How does a protein grip a surface where greasy side chains lie beside hydroxyl groups and a negative charge? Covering the greasy parts releases water, but burying a polar group without a partner costs energy. A nanobody faces this problem on the acyl carrier protein of Micromonosporaceae, whose site offers leucine, valine and methionine alongside serine, threonine and glutamate.

Target: MSTDLQTMVRDRIAQVLTDVTPAELDMSADLADQYGLTSLNKVLLVMSVCDESGVDVAHFTEQDVAAVRSGDDLVTALTAHQGAVA

Starting nanobody: QVQLQESGGGLVQPGGSLRLSCAASGTLASILLLGWYRQAPGKERELVASIWSSGTGDYAESVEGRFTISRDNVKNTLYLQMNSLKPEDTAMYYCRDLTGNSWGQGTQVTVSS

A model of the two together, with the target as the first chain:
Amino acid sequence: MSTDLQTMVRDRIAQVLTDVTPAELDMSADLADQYGLTSLNKVLLVMSVCDESGVDVAHFTEQDVAAVRSGDDLVTALTAHQGAVA
Amino acid sequence: QVQLQESGGGLVQPGGSLRLSCAASGTLASILLLGWYRQAPGKERELVASIWSSGTGDYAESVEGRFTISRDNVKNTLYLQMNSLKPEDTAMYYCRDLTGNSWGQGTQVTVSS
């Protein structure tokens, strides 16, 4: 589950960033600092991964989104909400 | 299901200001994340601003410093204050509940140079 989720999150981040391939993406890097992810694009990213994974975006609080700084953080956040939904 | 209705669009000169409103049929305070999109002719809709239920707003770079998103939970209304308008801001503007699939019908903003 987390491996499949990591792949999906990697793909969606690369789509939002447009200038990095999924293979090149450093999942541990700060997305804003390393890749220039804007706060609005982080909102769009969260919506995209929730839609793809089936997690209801309403489960994400503002604090949950603020705590997401890297691709690994996003995978962790999605895993936490999938467990709550299950 | 919340129903959304935009108003406040119009024709304005460059440098002018408009305030868009979005009236909600349900309780706005219960909606975690709201936003304004715009769509220029021949272009895709783009998210220009979003606002959390806490009041924290996020903006596209193209509008930051000029647009202000806000919500009034007493009046049950979402606002977009648009200052220093430019011809490129010409578009149909839509409000949306970003936690669901509710859209308004849109209000036209035209900035004529």

All structures and outcomes here are computed predictions, and none has been measured at the bench. Residues are numbered sequentially along each chain, without an antibody numbering scheme. Swaps are always in the nanobody, and each mutant is built from and compared with the baseline, the best design so far.

## Swaps across CDR1 and CDR2

Nanobody Leu32 rests on target Ala58, Ser54 hydrogen-bonds to target Glu62, and Asp58 lies against target Ser39 and Leu40, hydrogen-bonding to the serine. What happens with phenylalanine in place of Leu32, arginine in place of Ser54 and leucine in place of Asp58?

The mutant ranks worse. The model cannot place it reliably, so contacts offer no explanation.

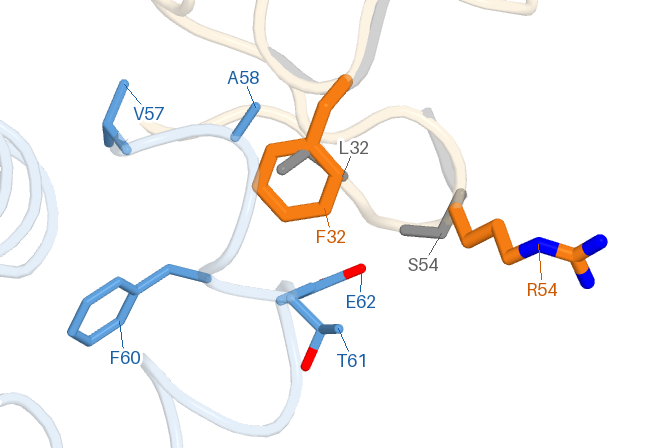
Phenylalanine in place of Leu32 and arginine in place of Ser54, overlaid on the earlier pose near target Ala58 and Glu62, with old side chains gray, new ones orange and target residues blue. Each close-up shows one of several predicted models, with close polar atoms joined by dashes; the description keeps to bonds found in a majority of the models.

## A ring at position 58

Can tyrosine in place of Asp58 take over its contacts with target Ser39 and Leu40?

It ranks far worse, with no trustworthy pose. The ring may be too bulky here.

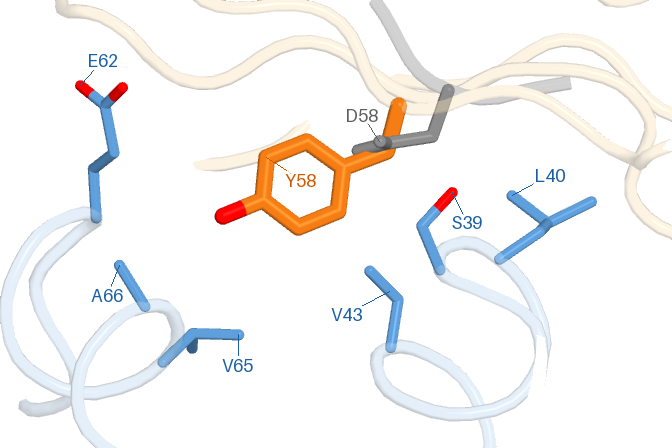
Tyrosine in place of Asp58, near target Ser39 and Leu40.

## Lysine and leucine

What about lysine in place of Leu32, beside target Ala58, with leucine in place of Asp58, beside target Ser39 and Leu40?

This pair comes out ahead in the prediction and becomes the baseline. Lys32 hydrogen-bonds to the backbone of target Ala58. Leu58 gives up the bond to target Ser39 but still nestles against it and Leu40, plausibly suiting that greasy neighbor better than an acid does. Either swap could supply the gain.

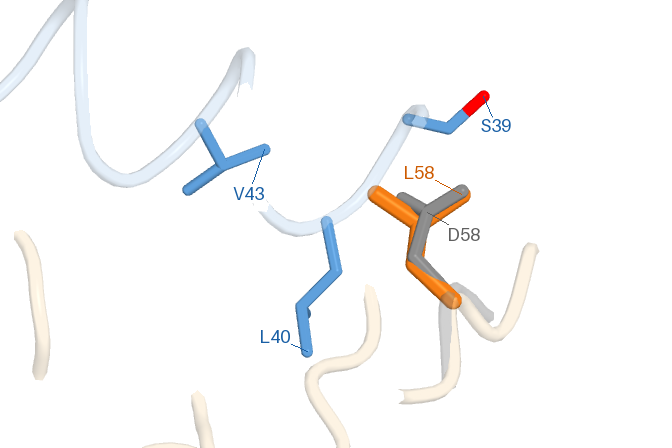
Leucine in place of Asp58, near target Ser39, Leu40 and Val43.

## A charge reversal and smaller side chains

Lys32 bonds to the target's Ala58 backbone, Trp52 covers target Thr61, Glu62 and Val65, and Thr56 hydrogen-bonds to that glutamate. How does the design fare with glutamate in place of Lys32, phenylalanine in place of Trp52 and glycine in place of Thr56?

By the model, it is less likely to bind. Phe52 keeps the tryptophan's partners and Thr99 picks up target Val57, but Glu32 and Gly56 only graze the target. Their lost hydrogen bonds may matter, as may the new acid near target Glu62.

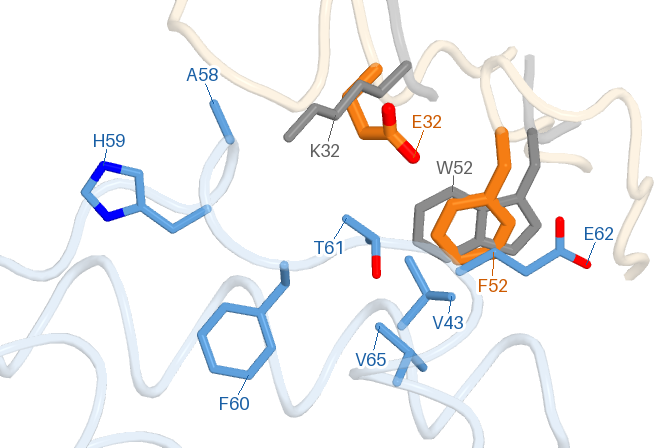
Phenylalanine in place of Trp52 and glutamate in place of Lys32, near target Ala58, Thr61 and Glu62.

## Conservative swaps in CDR2

Trp52 spans target Thr61, Glu62 and Val65, while Ser54 bonds to the glutamate. What follows from phenylalanine in place of Trp52 and threonine in place of Ser54?

The mutant falls far behind in the prediction. Thr54 keeps the hydrogen bond, but Phe52 misses target Thr61, and the nanobody's framework Glu61 leaves target Thr38. Small packing gains elsewhere apparently do not compensate, though the contacts hardly explain so large a drop.

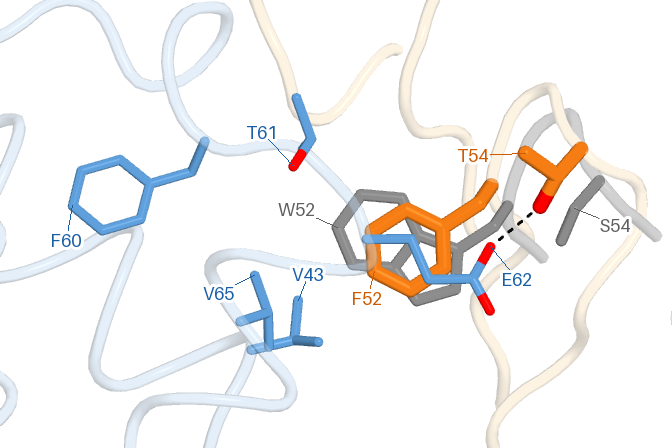
Phenylalanine in place of Trp52 and threonine in place of Ser54, near target Thr61, Glu62 and Val65.

## An amide at position 32

What if asparagine in place of Lys32, the partner of target Ala58, accompanies phenylalanine in place of Trp52, which covers target Thr61, Glu62 and Val65?

The combination is predicted to be deleterious. Asn32 bonds to the backbone of target Phe60 instead, Phe52 loses target Thr61, and Leu58 slips off target Leu40. That lost packing may outweigh the new contacts made by Thr56 and Thr99.

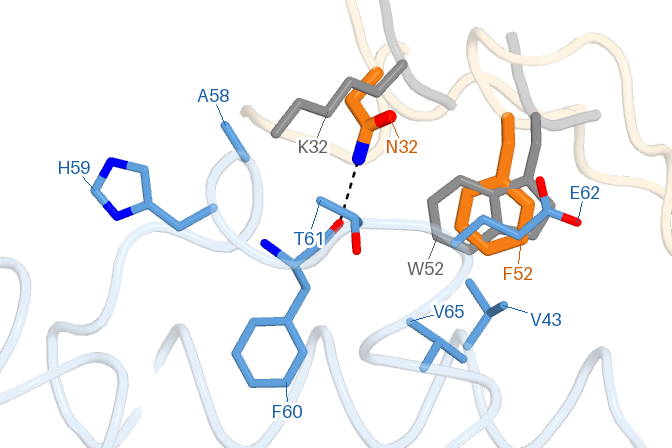
Phenylalanine in place of Trp52 and asparagine in place of Lys32, near target Ala58, Phe60 and Thr61.

## A phenol and an amine

Trp52 lies over target Thr61, Glu62 and Val65, and Thr56 bonds to the glutamate. How do tyrosine in place of Trp52 and lysine in place of Thr56 compare?

They rank far worse. Tyr52 retains only target Glu62, which Lys56 merely brushes. The added positive charge forms no salt bridge to offset the lost contacts.

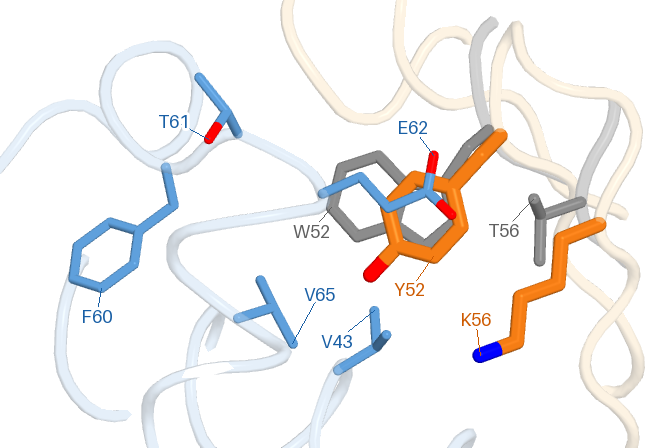
Tyrosine in place of Trp52 and lysine in place of Thr56, near target Glu62 and Val65.

## A swap in each loop

Leu28 has no lasting target contact, Trp52 covers target Thr61, Glu62 and Val65, and Thr99 touches target Ala58. What comes of isoleucine in place of Leu28, phenylalanine in place of Trp52 and phenylalanine in place of Thr99?

The model finds this mutant more likely to bind, making it the baseline. Ile28 remains uninvolved and Phe52 keeps only target Glu62, but Phe99 spreads across target Met47, Val57 and Ala58. Lys32 adds a bond to the target's Phe60 backbone. Covering the greasy patch is a plausible source of the gain, though these swaps are not separated here.

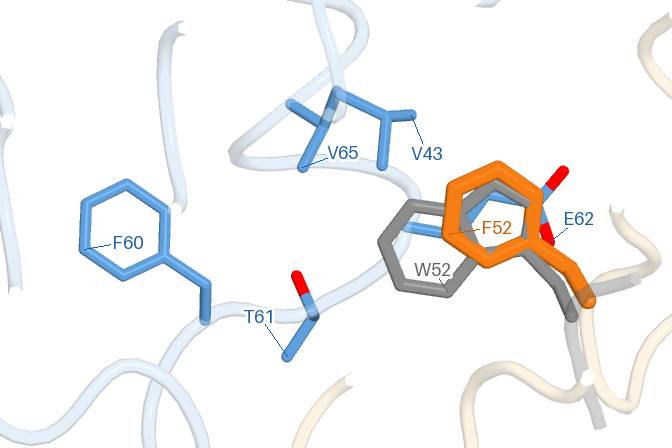
Phenylalanine in place of Trp52, near target Thr61, Glu62 and Val65.

## Histidine at position 52

Phe52 leans on target Glu62. How does histidine in place of Phe52 suit that spot?

This swap is predicted to weaken binding sharply, and the pose becomes uncertain. A smaller, more polar ring probably offers too little nonpolar surface.

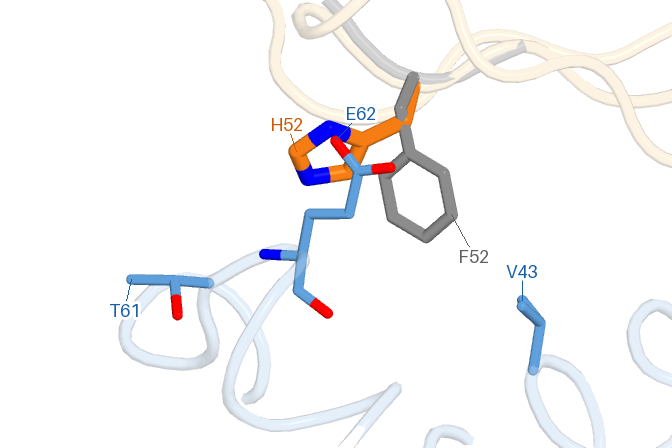
Histidine in place of Phe52, overlaid on the earlier pose near target Thr61 and Glu62.

## A pair of tyrosines

Ser50 skims target Leu40, while Phe99 covers target Met47, Val57 and Ala58. What do tyrosine in place of Ser50 and tyrosine in place of Phe99 do?

The mutant ranks far worse and docks differently. Tyr50 meets target Leu44, while Tyr99 lies against target Arg12 and bonds to the backbone of target Ser48. Bulk at position 50 or the added hydroxyl at 99 may disfavor the earlier fit.

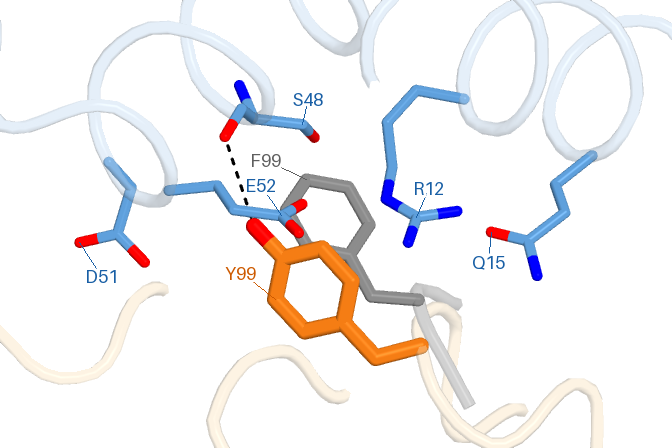
Tyrosine in place of Phe99, near target Arg12 and Ser48, with the old nanobody overlaid on the new pose.

## Phenylalanine at position 58

Leu58 sits against target Ser39 and Leu40. Does phenylalanine in place of Leu58 fit there too?

It comes out far behind in the prediction, without a dependable pose. Tyrosine fares similarly, suggesting that this position lacks room for a ring.

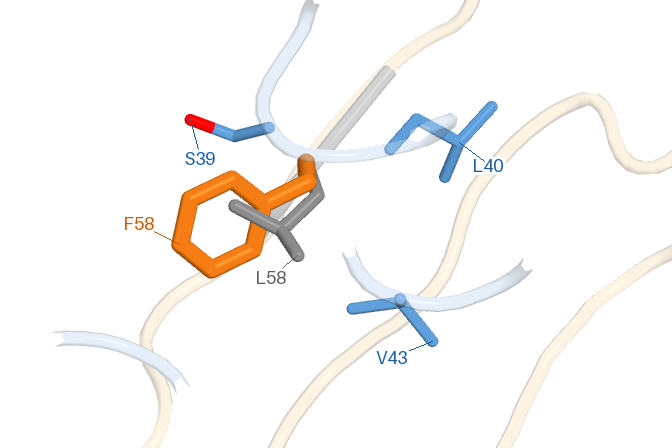
Phenylalanine in place of Leu58, overlaid on the earlier pose near target Ser39 and Leu40.

## The hydroxyls of CDR2

Ser54 and Thr56 both hydrogen-bond to target Glu62. What changes with methionine in place of Ser54 and asparagine in place of Thr56?

The design is much less likely to bind, by the model. Met54 scarcely reaches the glutamate and Asn56 makes no stable contact. Phe52 gains target Val43, but nanobody Glu61 loses target Thr38. Depriving the target's acid of hydroxyl partners is a likely cost.

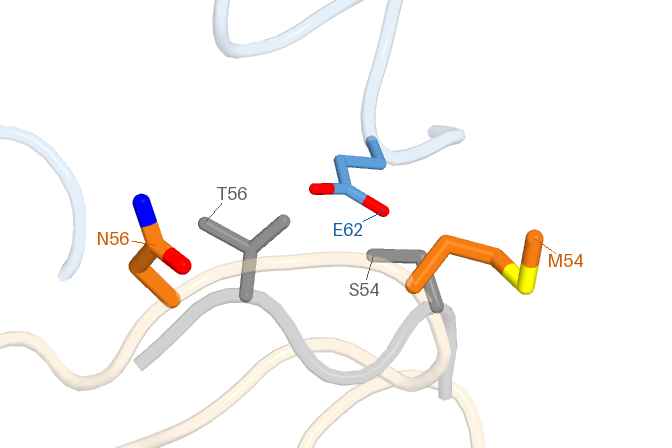
Methionine in place of Ser54 and asparagine in place of Thr56, near target Glu62.

## Ring size at position 52

Phe52 rests only on target Glu62. What is the effect of tryptophan in place of Phe52?

The swap is predicted to be beneficial and enters the baseline. Trp52 again spans target Thr61, Glu62 and Val65, a reach that probably explains its advantage. This suggests that the earlier triple mutant advanced despite Phe52.

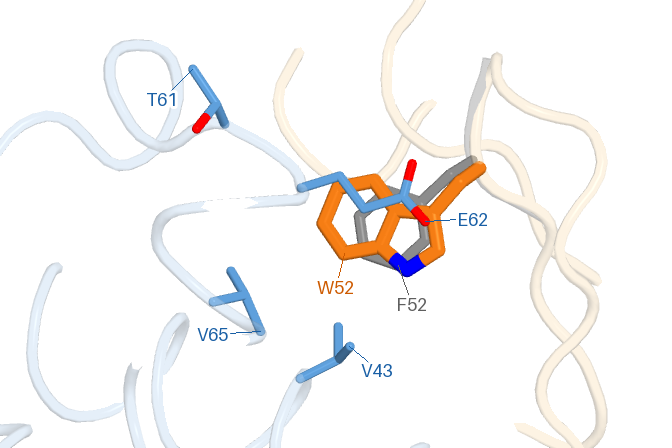
Tryptophan in place of Phe52, near target Thr61, Glu62 and Val65.

## Swaps across CDR2 and CDR3

Ser50 grazes target Leu40, Ser54 bonds to target Glu62, and Leu98 touches target Met47. How does a mutant fare with tyrosine in place of Ser50, glutamate in place of Ser54 and isoleucine in place of Leu98?

It ranks far worse, and the model settles on no pose. Repulsion between Glu54 and target Glu62 is one possibility, and crowding by Tyr50 another.

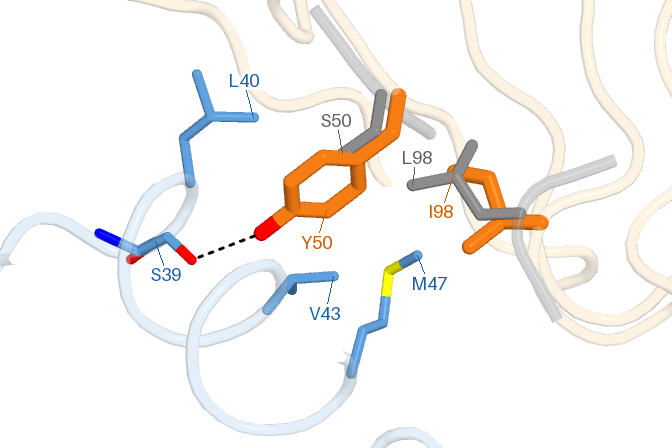
Tyrosine in place of Ser50 and isoleucine in place of Leu98, near target Leu40 and Met47.

## Ring size at position 99

Phe99 now contacts target Met47, Val57, Ala58 and Phe60. What does tryptophan in place of Phe99 bring?

The swap is predicted to be neutral, so Phe99 stays. Trp99 adds target Val43 and bonds to the backbone of target Val57 and Phe60. Meanwhile Lys32 loses its own bond to Phe60 and touches target Thr61, so gains and losses may cancel.

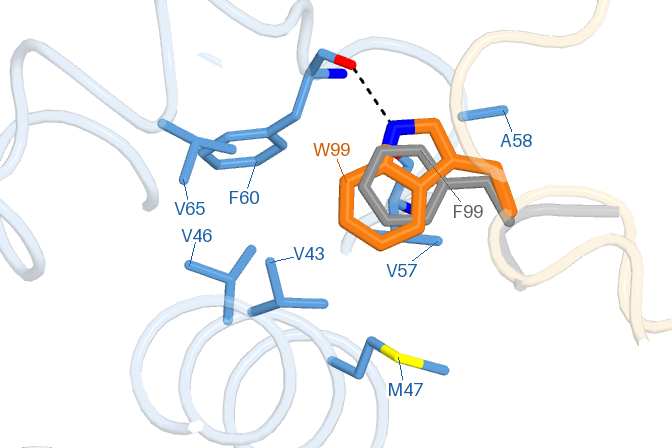
Tryptophan in place of Phe99, near target Val43, Met47, Val57 and Phe60.

## Histidine, threonine and methionine

Trp52 covers target Thr61, Glu62 and Val65, Leu58 meets target Ser39 and Leu40, and Phe99 occupies the target's Met47 patch. What about histidine in place of Trp52, threonine in place of Leu58 and methionine in place of Phe99?

Predicted binding is far weaker, with no reliable pose. Each swap shrinks a packing side chain, and histidine at 52 already fares poorly alone.

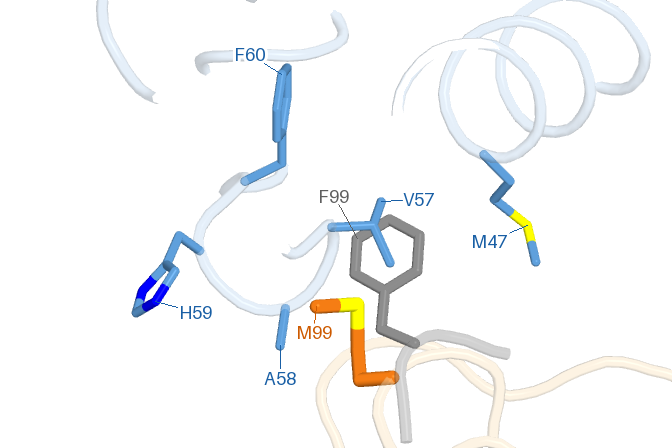
Methionine in place of Phe99, overlaid on the earlier pose near target Met47, Val57 and Ala58.

## Arginine, serine and lysine

Trp52 lies across target Glu62 and its neighbors, Tyr59 brushes target Leu40, and Leu98 rests on target Met47. What results from arginine in place of Trp52, serine in place of Tyr59 and lysine in place of Leu98?

The mutant lands far behind in the prediction and cannot be placed with confidence. Charged side chains may be poor substitutes for the nonpolar packing at 52 and 98.

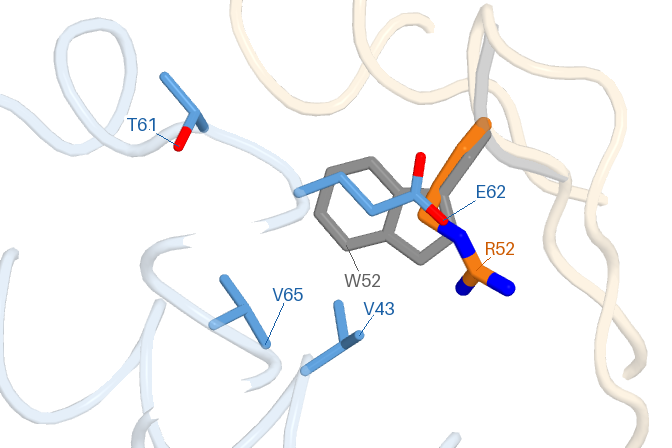
Arginine in place of Trp52, overlaid on the earlier pose near target Glu62 and Val65.

## Around target Val43 and Met47

Leu33 touches target Val43, Tyr59 skims target Leu40, and Phe99 covers the target's Met47 patch. How do phenylalanine in place of Leu33, histidine in place of Tyr59 and arginine in place of Phe99 perform?

Together they rank far worse, leaving the pose unresolved. Burying arginine in a greasy patch could be costly, but the other swaps may contribute.

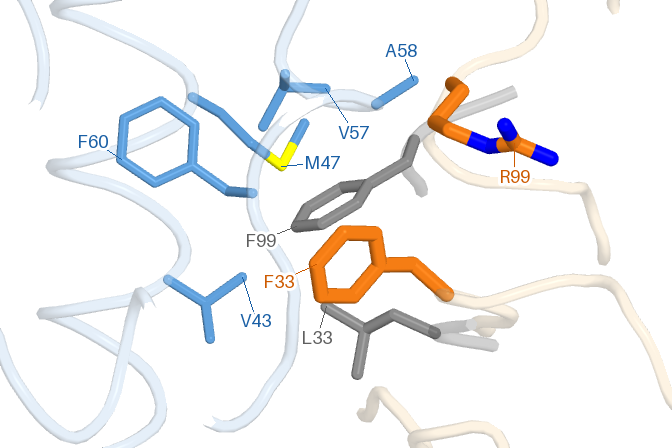
Arginine in place of Phe99 and phenylalanine in place of Leu33, near target Val43, Met47 and Val57.

## Arginine at position 56

In this baseline, Thr56 makes only glancing contact with target Glu62. Does arginine in place of Thr56 make a difference?

The mutant ranks about the same, and Thr56 stays. Arg56 forms a salt bridge with the glutamate, perhaps gaining no more than it costs to strip water from the charges.

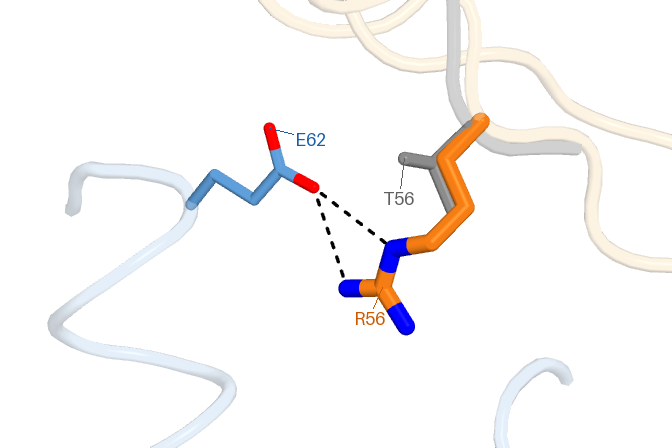
Arginine in place of Thr56, near target Glu62.

## What this target wants

The best design carries isoleucine in place of Leu28, lysine in place of Leu32, leucine in place of Asp58 and phenylalanine in place of Thr99. It ranks far better than the start, with a confidently predicted interface.

Final nanobody: QVQLQESGGGLVQPGGSLRLSCAASGTIASIKLLGWYRQAPGKERELVASIWSSGTGLYAESVEGRFTISRDNVKNTLYLQMNSLKPEDTAMYYCRDLFGNSWGQGTQVTVSS

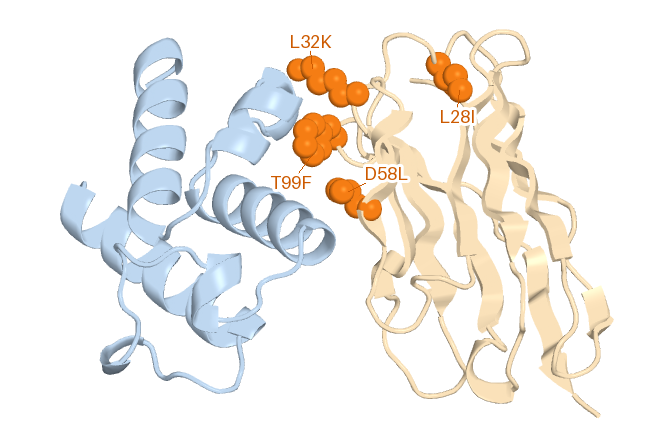
The final complex, with the target pale blue, the nanobody pale orange and side chains that differ from the start as orange spheres.

The predictions favor broad nonpolar packing edged with hydrogen bonds. They prefer tryptophan at nanobody position 52, over target Thr61, Glu62 and Val65, and phenylalanine or tryptophan at 99, over target Met47, Val57, Ala58 and Phe60. Leucine at 58 suits target Ser39 and Leu40. Nanobody Leu33, Leu47 and Leu98 cover target Val43, Leu40, Leu44 and Met47, while nanobody Glu61 rests on target Thr38, though none of these is tested alone.

Among polar contacts, the favored design keeps Lys32 for the backbone of target Ala58 and Phe60, and the small hydroxyl of Ser54 for target Glu62. The predictions argue against aromatic rings at 58 and smaller rings at 52. Less certainly, since those swaps come in groups, they discourage tyrosine at 50, charges at 52, 98 or 99, and acids near target Glu62. An extra hydrogen bond or salt bridge does not by itself ensure stronger predicted binding.